# Antibody substitutions at a carrier domain surface

The target is a carrier domain-containing protein from Candidatus Woesebacteria, possibly just one domain of it.

Target sequence: MDSPDKLNIIKVKKILAEHLGIEPDDIELNDSLTEDLHMKPSDIVDFTVGLSSKGIETDKIDLTSIETLGDLLESLGYDIEY

The binder is an antibody Fv with heavy (HC) and light (LC) chains.

Starting sequences: VH: EVQLVESGGGLVKPGGSLKLSCTASGFTFSDYVMSWVRQTPEKRLEWVAFIRPRSGKTYYPDTVKGRFTISRDNAENTLYLQMSSLKSEDTAIYYCARNQGLGIRYWGLGTTLTVSS VL: DIQMTQSPSSLSASLGGRVTITCKASQDVDGRLAWYQHKPGKGPRLLIHYASTLLPGIPSRFSGSGSGRDYSFSISNLEPEDVATYYCLQLLIPYSFGAGTKLELK

Co-folded model of the target and the binder:
């Protein structure tokens, strides 16, 4: 049985993959959103709006301190295992 | 209500060390990125450091890198700034702040460091 | 690192008037730009983030605009409580502030 955090991480990865037009398996937690996934700062904001529209709480996120997907997941309150 | 209370400021000679503290209340401290920001006597604002909530990843501008260490104790709701090799240009009011969204959103009232002979 | 050039360094304006402050970044910051109000004895107050989005509780007489490297901040219908120093902040790591604009009423 996957932990609630594992299921939420999978959900966020799938949403990000859809946002980027790539496969979920092409995304790793240590990928840099800007350098590895080629997101502009505004793309990261748009993605967060997408998370919120799918019912994911984003109130606590500091978008300005995020380098990797792992950083974003940590800000969502999830326990991260790389 | 978010509250951030800085302490530990004082007068230090050049080359000295000082540790600042910031006690947080009114929110879940371990969920938020925290920053230190300073205001110089010339009224310039300078970002000093931030630290991520649980990983503890830290970030610094070149002006303080290697001399300052930001840290946190999530069990005690406390943010720290260890400063060493202090210079006169480090004289400032130091603010504890909580990042949120697309800004450094909540700020304390500051604690003053004076570096003087 | 990104330098922010904030203009003017000081302003004097009449009650009920309008002022505009600009910040130019040395590189594209893609809207990662915030505006702060700072009064002596208090911590800075976040007014606007993401170039143009007002924080809850901030009066609509404050506004921000811009993109890329060029950003503007305006206060309309100036009130006595608007006497303060205003700063822009770019939020690409490492963060940097503009030098500030001191606003006084005539």
């Amino acid at each position: 049985m996957d932990s609630p955090d594992k299921l939420n991480i999978i959900k966020v990865k799938k949403i990000l993959a859809e946002h980027l037009g790539i496969e979920p398996d092409d995304i790793e937690l240590n990928d840099s959103l800007t350098e590895d996934l080629h997101m502009k700062p505004s793309d990261i904001v748009d993605f967060t709006v997408g998370l919120s529209s799918k019912g994911i709480e984003t109130d606590k996120i500091d978008l300005t301190s995020i380098e990797t997907l792992g950083d974003l997941l940590e800000s969502l309150g999830y326990d991260i295992e790389y | 209500e978010v509250q951030l209370v800085e302490s530990g400021g004082g007068l230090v000679k050049p080359g000295g060390s000082l540790k600042l503290s910031c006690t947080a209340s009114g929110f879940t401290f371990s969920d938020y990125v925290m920053s230190w920001v300073r205001q110089t006597p010339e009224k310039r604002l300078e970002w000093v450091a931030f630290i991520r909530p649980r990983s503890g990843k830290t970030y610094y501008p070149d002006t303080v890198k290697g001399r300052f260490t930001i840290s946190r104790d999530n069990a005690e709701n406390t943010l720290y700034l260890q400063m060493s090799s202090l210079k006169s240009e480090d004289t400032a009011i130091y603010y504890c702040a909580r990042n949120q969204g697309l800004g450094i959103r909540y700020w304390g009232l500051g604690t003053t460091l004076t570096v003087s002979s | 690192d990104i330098q922010m050039t904030q203009s003017p360094s000081s302003l004097s304006a009449s009650l009920g008037g309008r002022v505009t402050i600009t910040c130019k970044a040395s590189q594209d910051v893609d809207g990662r730009l915030a505006w702060y109000q700072h009064k002596p004895g208090k911590g800075p107050r976040l007014l606007i983030h993401y170039a143009s989005t007002l924080l809850p509780g901030i009066p609509s007489r404050f506004s921000g605009s811009g993109s890329g490297r060029d950003y503007s901040f305006s206060i309309s219908n100036l009130e006595p409580e608007d006497v303060a120093t205003y700063y822009c902040l770019q939020l690409l790591i490492p963060y940097s502030f503009g030098a500030g604009t001191k606003l006084e009423l005539k």

The site includes helical P41, S42 and V45, the stretch from D59 to E67, and a helix bearing acidic D71 and E74. Binder residues carry HC or LC and are numbered sequentially along each chain; unprefixed residues are the target's. Every structure and binding effect here comes from computation, not experiment. Each mutant is compared with its parent, the best design so far.

## The heavy-chain loops

Q: What does HC L102W do in CDR-H3?

A: It gives a large predicted loss. Leucine rests against V45 and L63. Tryptophan also reaches P41, but hydrogen bonds from LC D30 to S42 and LC R32 to P41 disappear, suggesting that its bulk disturbs the neighbouring light chain.

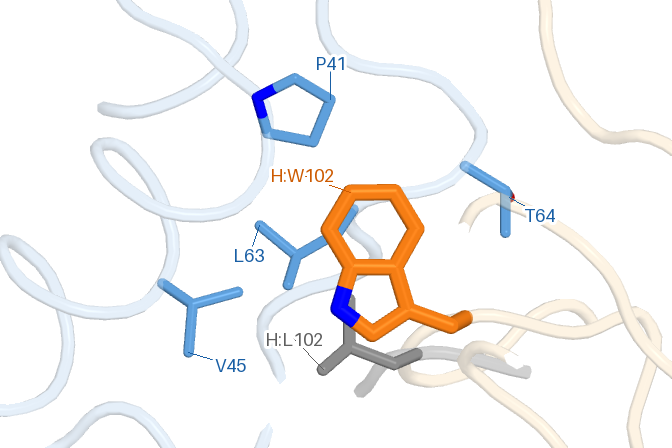
HC L102W near P41, V45 and L63, with the old side chain gray, the new one orange and target residues blue. Dashes in these pictures mark polar contacts in a single prediction; only those that persist from model to model count as bonds in the text.

Q: How does HC R52G fare in CDR-H2?

A: It ranks far worse. Arginine forms salt bridges with D71 and E74 and hydrogen bonds with S65, S75 and the D71 backbone. Glycine has no side chain to supply these, and the mutant cannot be placed reliably on the target.

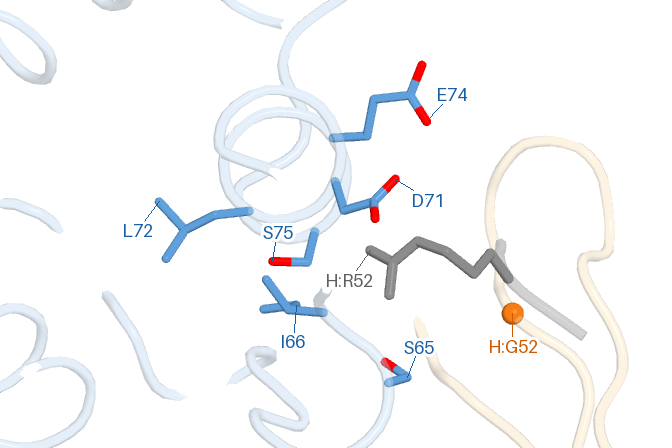
HC R52G with S65, D71, E74 and S75.

Q: What about HC S55T in the same loop?

A: Predicted binding is sharply reduced. Threonine keeps serine's hydrogen bonds to E74 and adds packing there, while HC R54 gains contacts with G77 and D79. LC R32 loses its hydrogen bond to P41, but the contacts do not readily explain so large a drop.

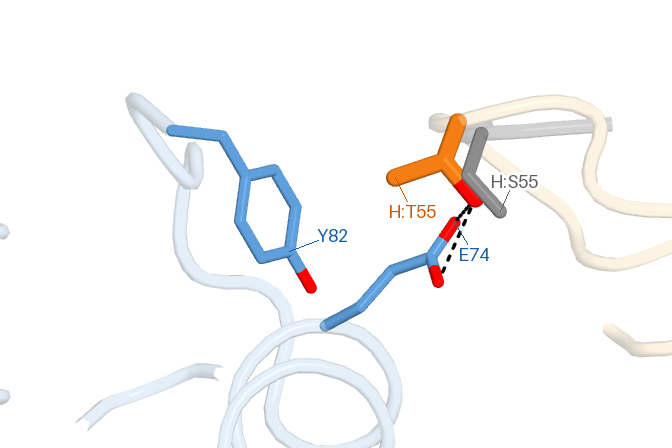
HC S55T beside E74 and Y82.

## The light-chain loops

Q: What follows from LC L91W in CDR-L3?

A: The modelled interaction gets much weaker. Leucine lies against T64, and tryptophan additionally touches L63. Although HC N99 gains a hydrogen bond to T64, contacts with D62, V45 and the S42 backbone are lost elsewhere, perhaps because the large ring displaces its neighbours.

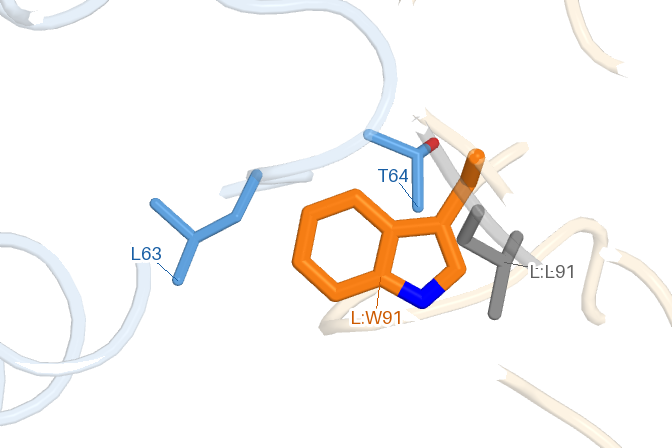
LC L91W beside L63 and T64.

Q: How does LC R32K in CDR-L1 perform together with LC L91I?

A: The pair underperforms badly in silico. The parent's residues contact P41 and T64, respectively, whereas the mutant has no dependable binding geometry. Both substitutions conserve chemical class, and this mutant alone cannot separate their effects.

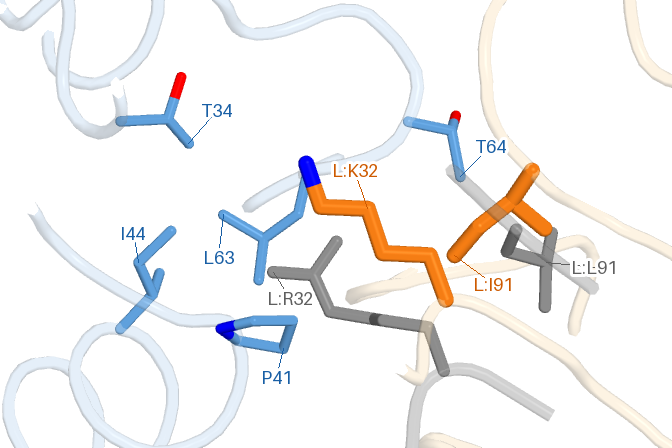
LC R32K and LC L91I near P41, L63 and T64.

Q: What happens with LC I93Q and LC Y95S in CDR-L3?

A: There is a large predicted loss. Glutamine trades isoleucine's packing against S65 for a hydrogen bond to the T64 backbone. Serine loses tyrosine's packing and hydrogen bonds at T64, and packing at E67 and V45 lapses elsewhere. Losing the ring is a plausible cause, though not isolated.

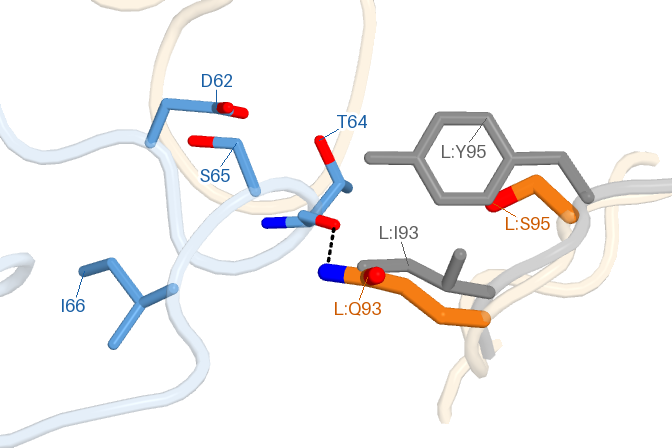
LC I93Q and LC Y95S around T64 and S65.

## Around target T64 and S65

Q: What is the effect of HC R52H?

A: It ranks far worse. Histidine still touches S65 and D71 and hydrogen-bonds to the S65 backbone, but the salt bridges vanish. Shorter and mostly neutral, it seems poorly matched to this acidic patch.

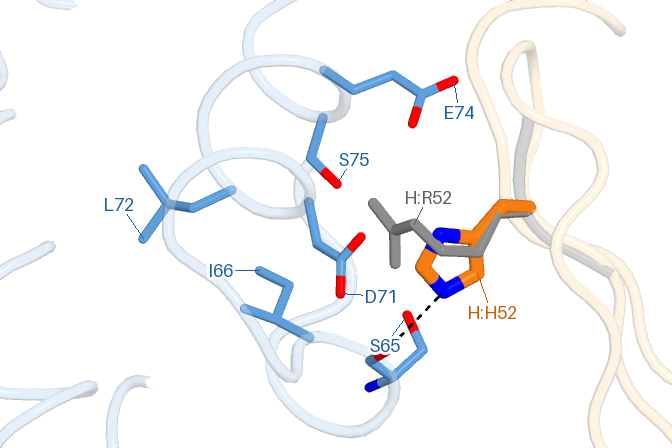
HC R52H with S65, D71 and E74.

Q: How does LC I93R compare with the parent?

A: Predicted binding is improved, and this mutant becomes the parent. Isoleucine's packing against S65 gives way to only glancing contact with T64 and E67, while HC Y59 stops packing against E67. A positive charge may suit the acidic surroundings, but these contacts leave the gain unexplained.

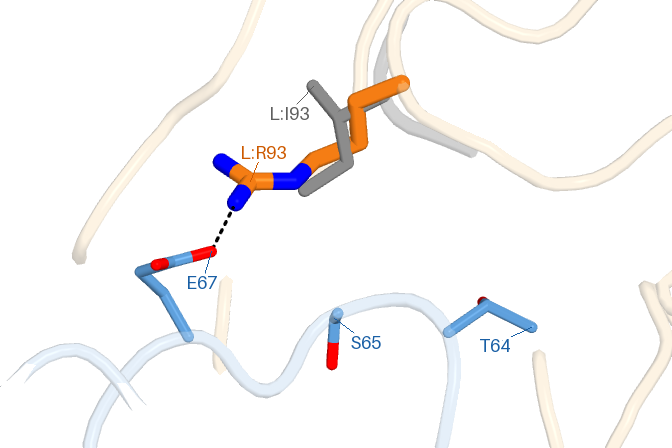
LC I93R near T64, S65 and E67.

Q: What does LC Y95R do nearby?

A: The modelled interaction gets far weaker. Tyrosine lies against T64 and hydrogen-bonds to its side chain and backbone; with arginine, no reliable complex emerges. A flexible, charged chain probably cannot replace that ring and hydroxyl.

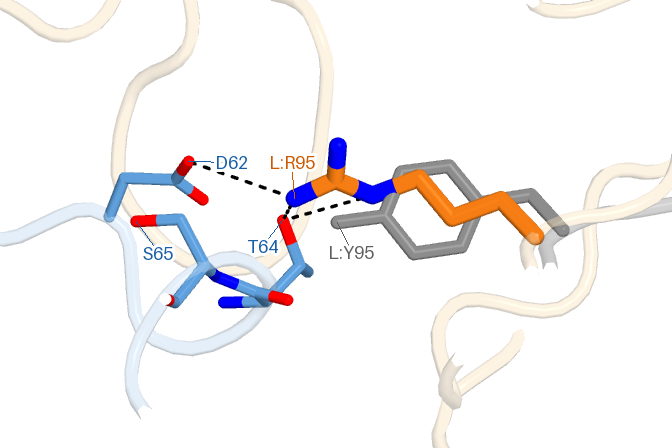
LC Y95R near D62, T64 and S65.

Q: And HC V33Y in CDR-H1?

A: Predicted binding is greatly reduced. Valine fits against D62 and S65, whereas the mutant's placement is uncertain. There may be too little room for an aromatic ring.

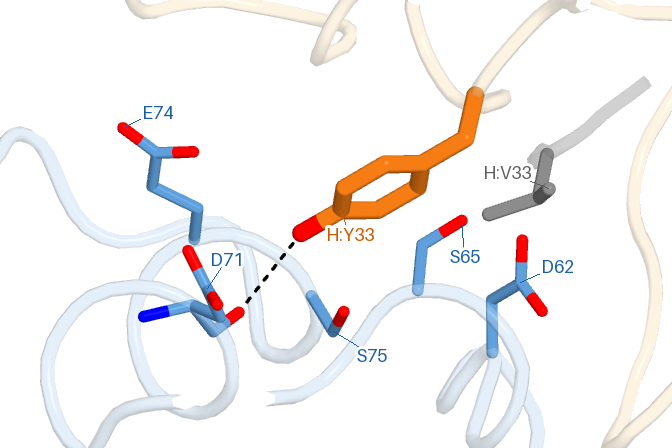
HC V33Y with D62 and S65.

## CDR-H2 and the CDR3 loops

Q: How does HC R52Y fare with HC Q100T in CDR-H3?

A: The pair ranks far worse, with no trustworthy docked arrangement. Tyrosine lacks the charge that pairs arginine with D71 and E74, and threonine may be too short for glutamine's hydrogen bond to the D59 backbone. Either could contribute.

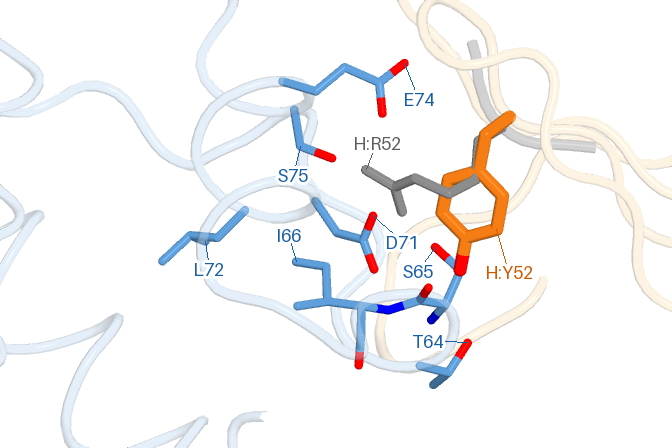
HC R52Y laid onto the parent's pose, near S65, D71 and E74.

Q: What about HC R52K with HC Q100N?

A: This also gives a large predicted loss and an uncertain placement. Lysine retains the charge facing D71 and E74 but lacks arginine's broad hydrogen-bonding group, while asparagine shortens the reach toward D59. Geometry may matter at either position.

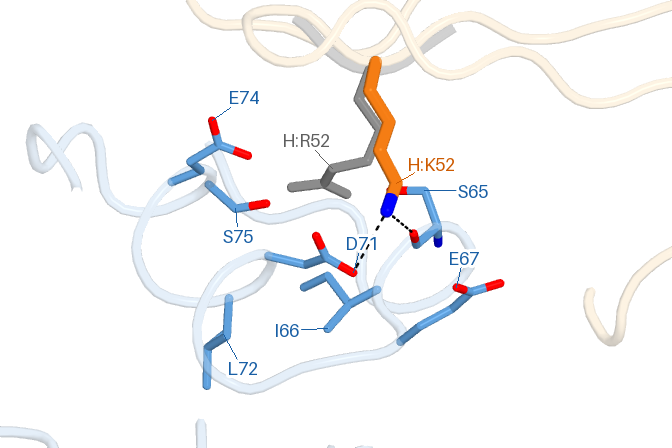
HC R52K among S65, D71, E74 and S75.

Q: What comes of HC Y59T in CDR-H2 plus LC Y95Q?

A: The mutant underperforms severely in silico and has no well-defined pose. In the parent, HC Y59 only grazes E67, while LC Y95 engages T64 closely. That makes LC Y95Q the likelier cause, although it is not tested alone.

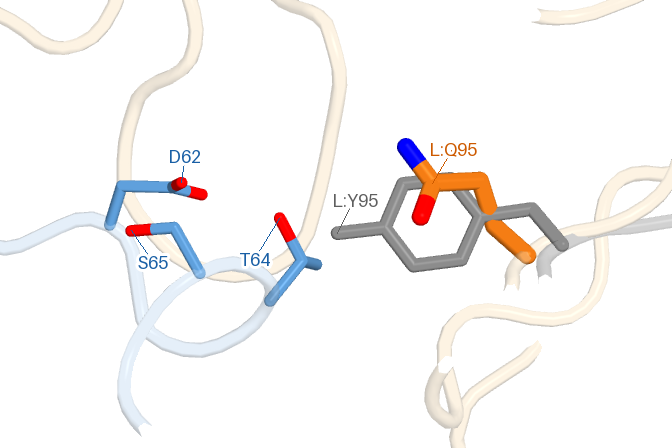
LC Y95Q beside D62, T64 and S65.

## The P41 patch and the acidic flank

Q: What does LC R32K do alone?

A: It ranks far worse. Lysine keeps the packing against P41 but loses arginine's hydrogen bond to that residue's backbone. Positive charge alone appears insufficient here, though the missing bond need not be the cause.

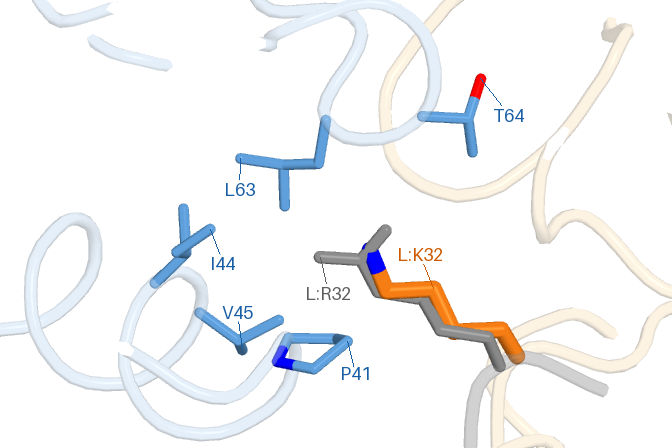
LC R32K near P41, I44 and V45.

Q: How does HC S55R perform with LC R32I?

A: The pair yields a predicted gain and becomes the parent. Where serine contacts only E74, HC R55 forms salt bridges with D71 and E74, packs against E74 and Y82, and hydrogen-bonds to Y82. Backbone-mediated hydrogen bonds between HC R54 and E74 and between LC Y95 and T64 are lost.

LC I32 keeps the P41 packing without arginine's hydrogen bond, so that bond is dispensable in this combination. Added charge pairing may help, and isoleucine may suit the nonpolar proline better than lysine does, but neither substitution can be credited alone.

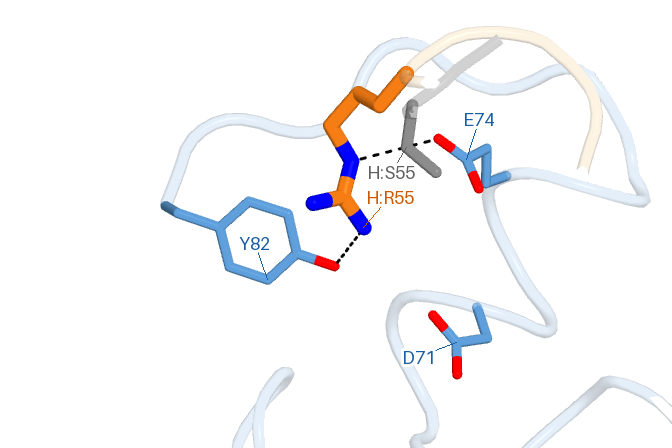
HC S55R with D71, E74 and Y82.

Q: What happens with LC R93P?

A: Predicted binding is essentially unchanged, and the parent stays. In this parent, arginine forms a salt bridge with E67 and a hydrogen bond to the T64 backbone. Proline merely brushes T64, while HC R54 gains a salt bridge with D79. Either that compensates or the lost contacts contribute little.

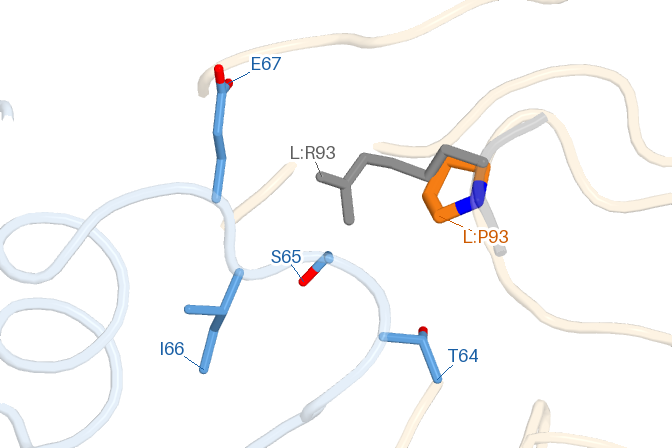
LC R93P near T64, S65 and E67.

## The whole interface

The best design carries HC S55R, LC R32I and LC I93R. It ranks far better than the start, and its interface is predicted with confidence.

Final sequences: VH: EVQLVESGGGLVKPGGSLKLSCTASGFTFSDYVMSWVRQTPEKRLEWVAFIRPRRGKTYYPDTVKGRFTISRDNAENTLYLQMSSLKSEDTAIYYCARNQGLGIRYWGLGTTLTVSS VL: DIQMTQSPSSLSASLGGRVTITCKASQDVDGILAWYQHKPGKGPRLLIHYASTLLPGIPSRFSGSGSGRDYSFSISNLEPEDVATYYCLQLLRPYSFGAGTKLELK

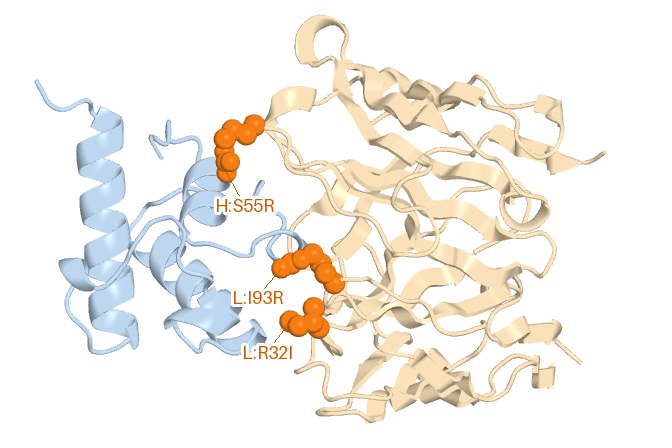
The final complex, with the target pale blue, the binder pale orange and substituted side chains as orange spheres.

The predictions favor arginine facing D71 and E74: HC R52 is retained alongside HC K57, and HC R55 is favored in combination with nonpolar LC I32 against P41. They also favor tyrosine at LC 95 for packing and hydrogen bonding at T64, and modest aliphatic side chains at HC V33, HC L102 and LC L91. LC 93 is more permissive, with arginine ranking above isoleucine and proline about level with arginine.

They argue against large aromatics at those aliphatic positions and against replacing HC R52 or LC Y95. Even conservative substitutions call for care, since HC S55T and LC R32K each bring a large predicted loss.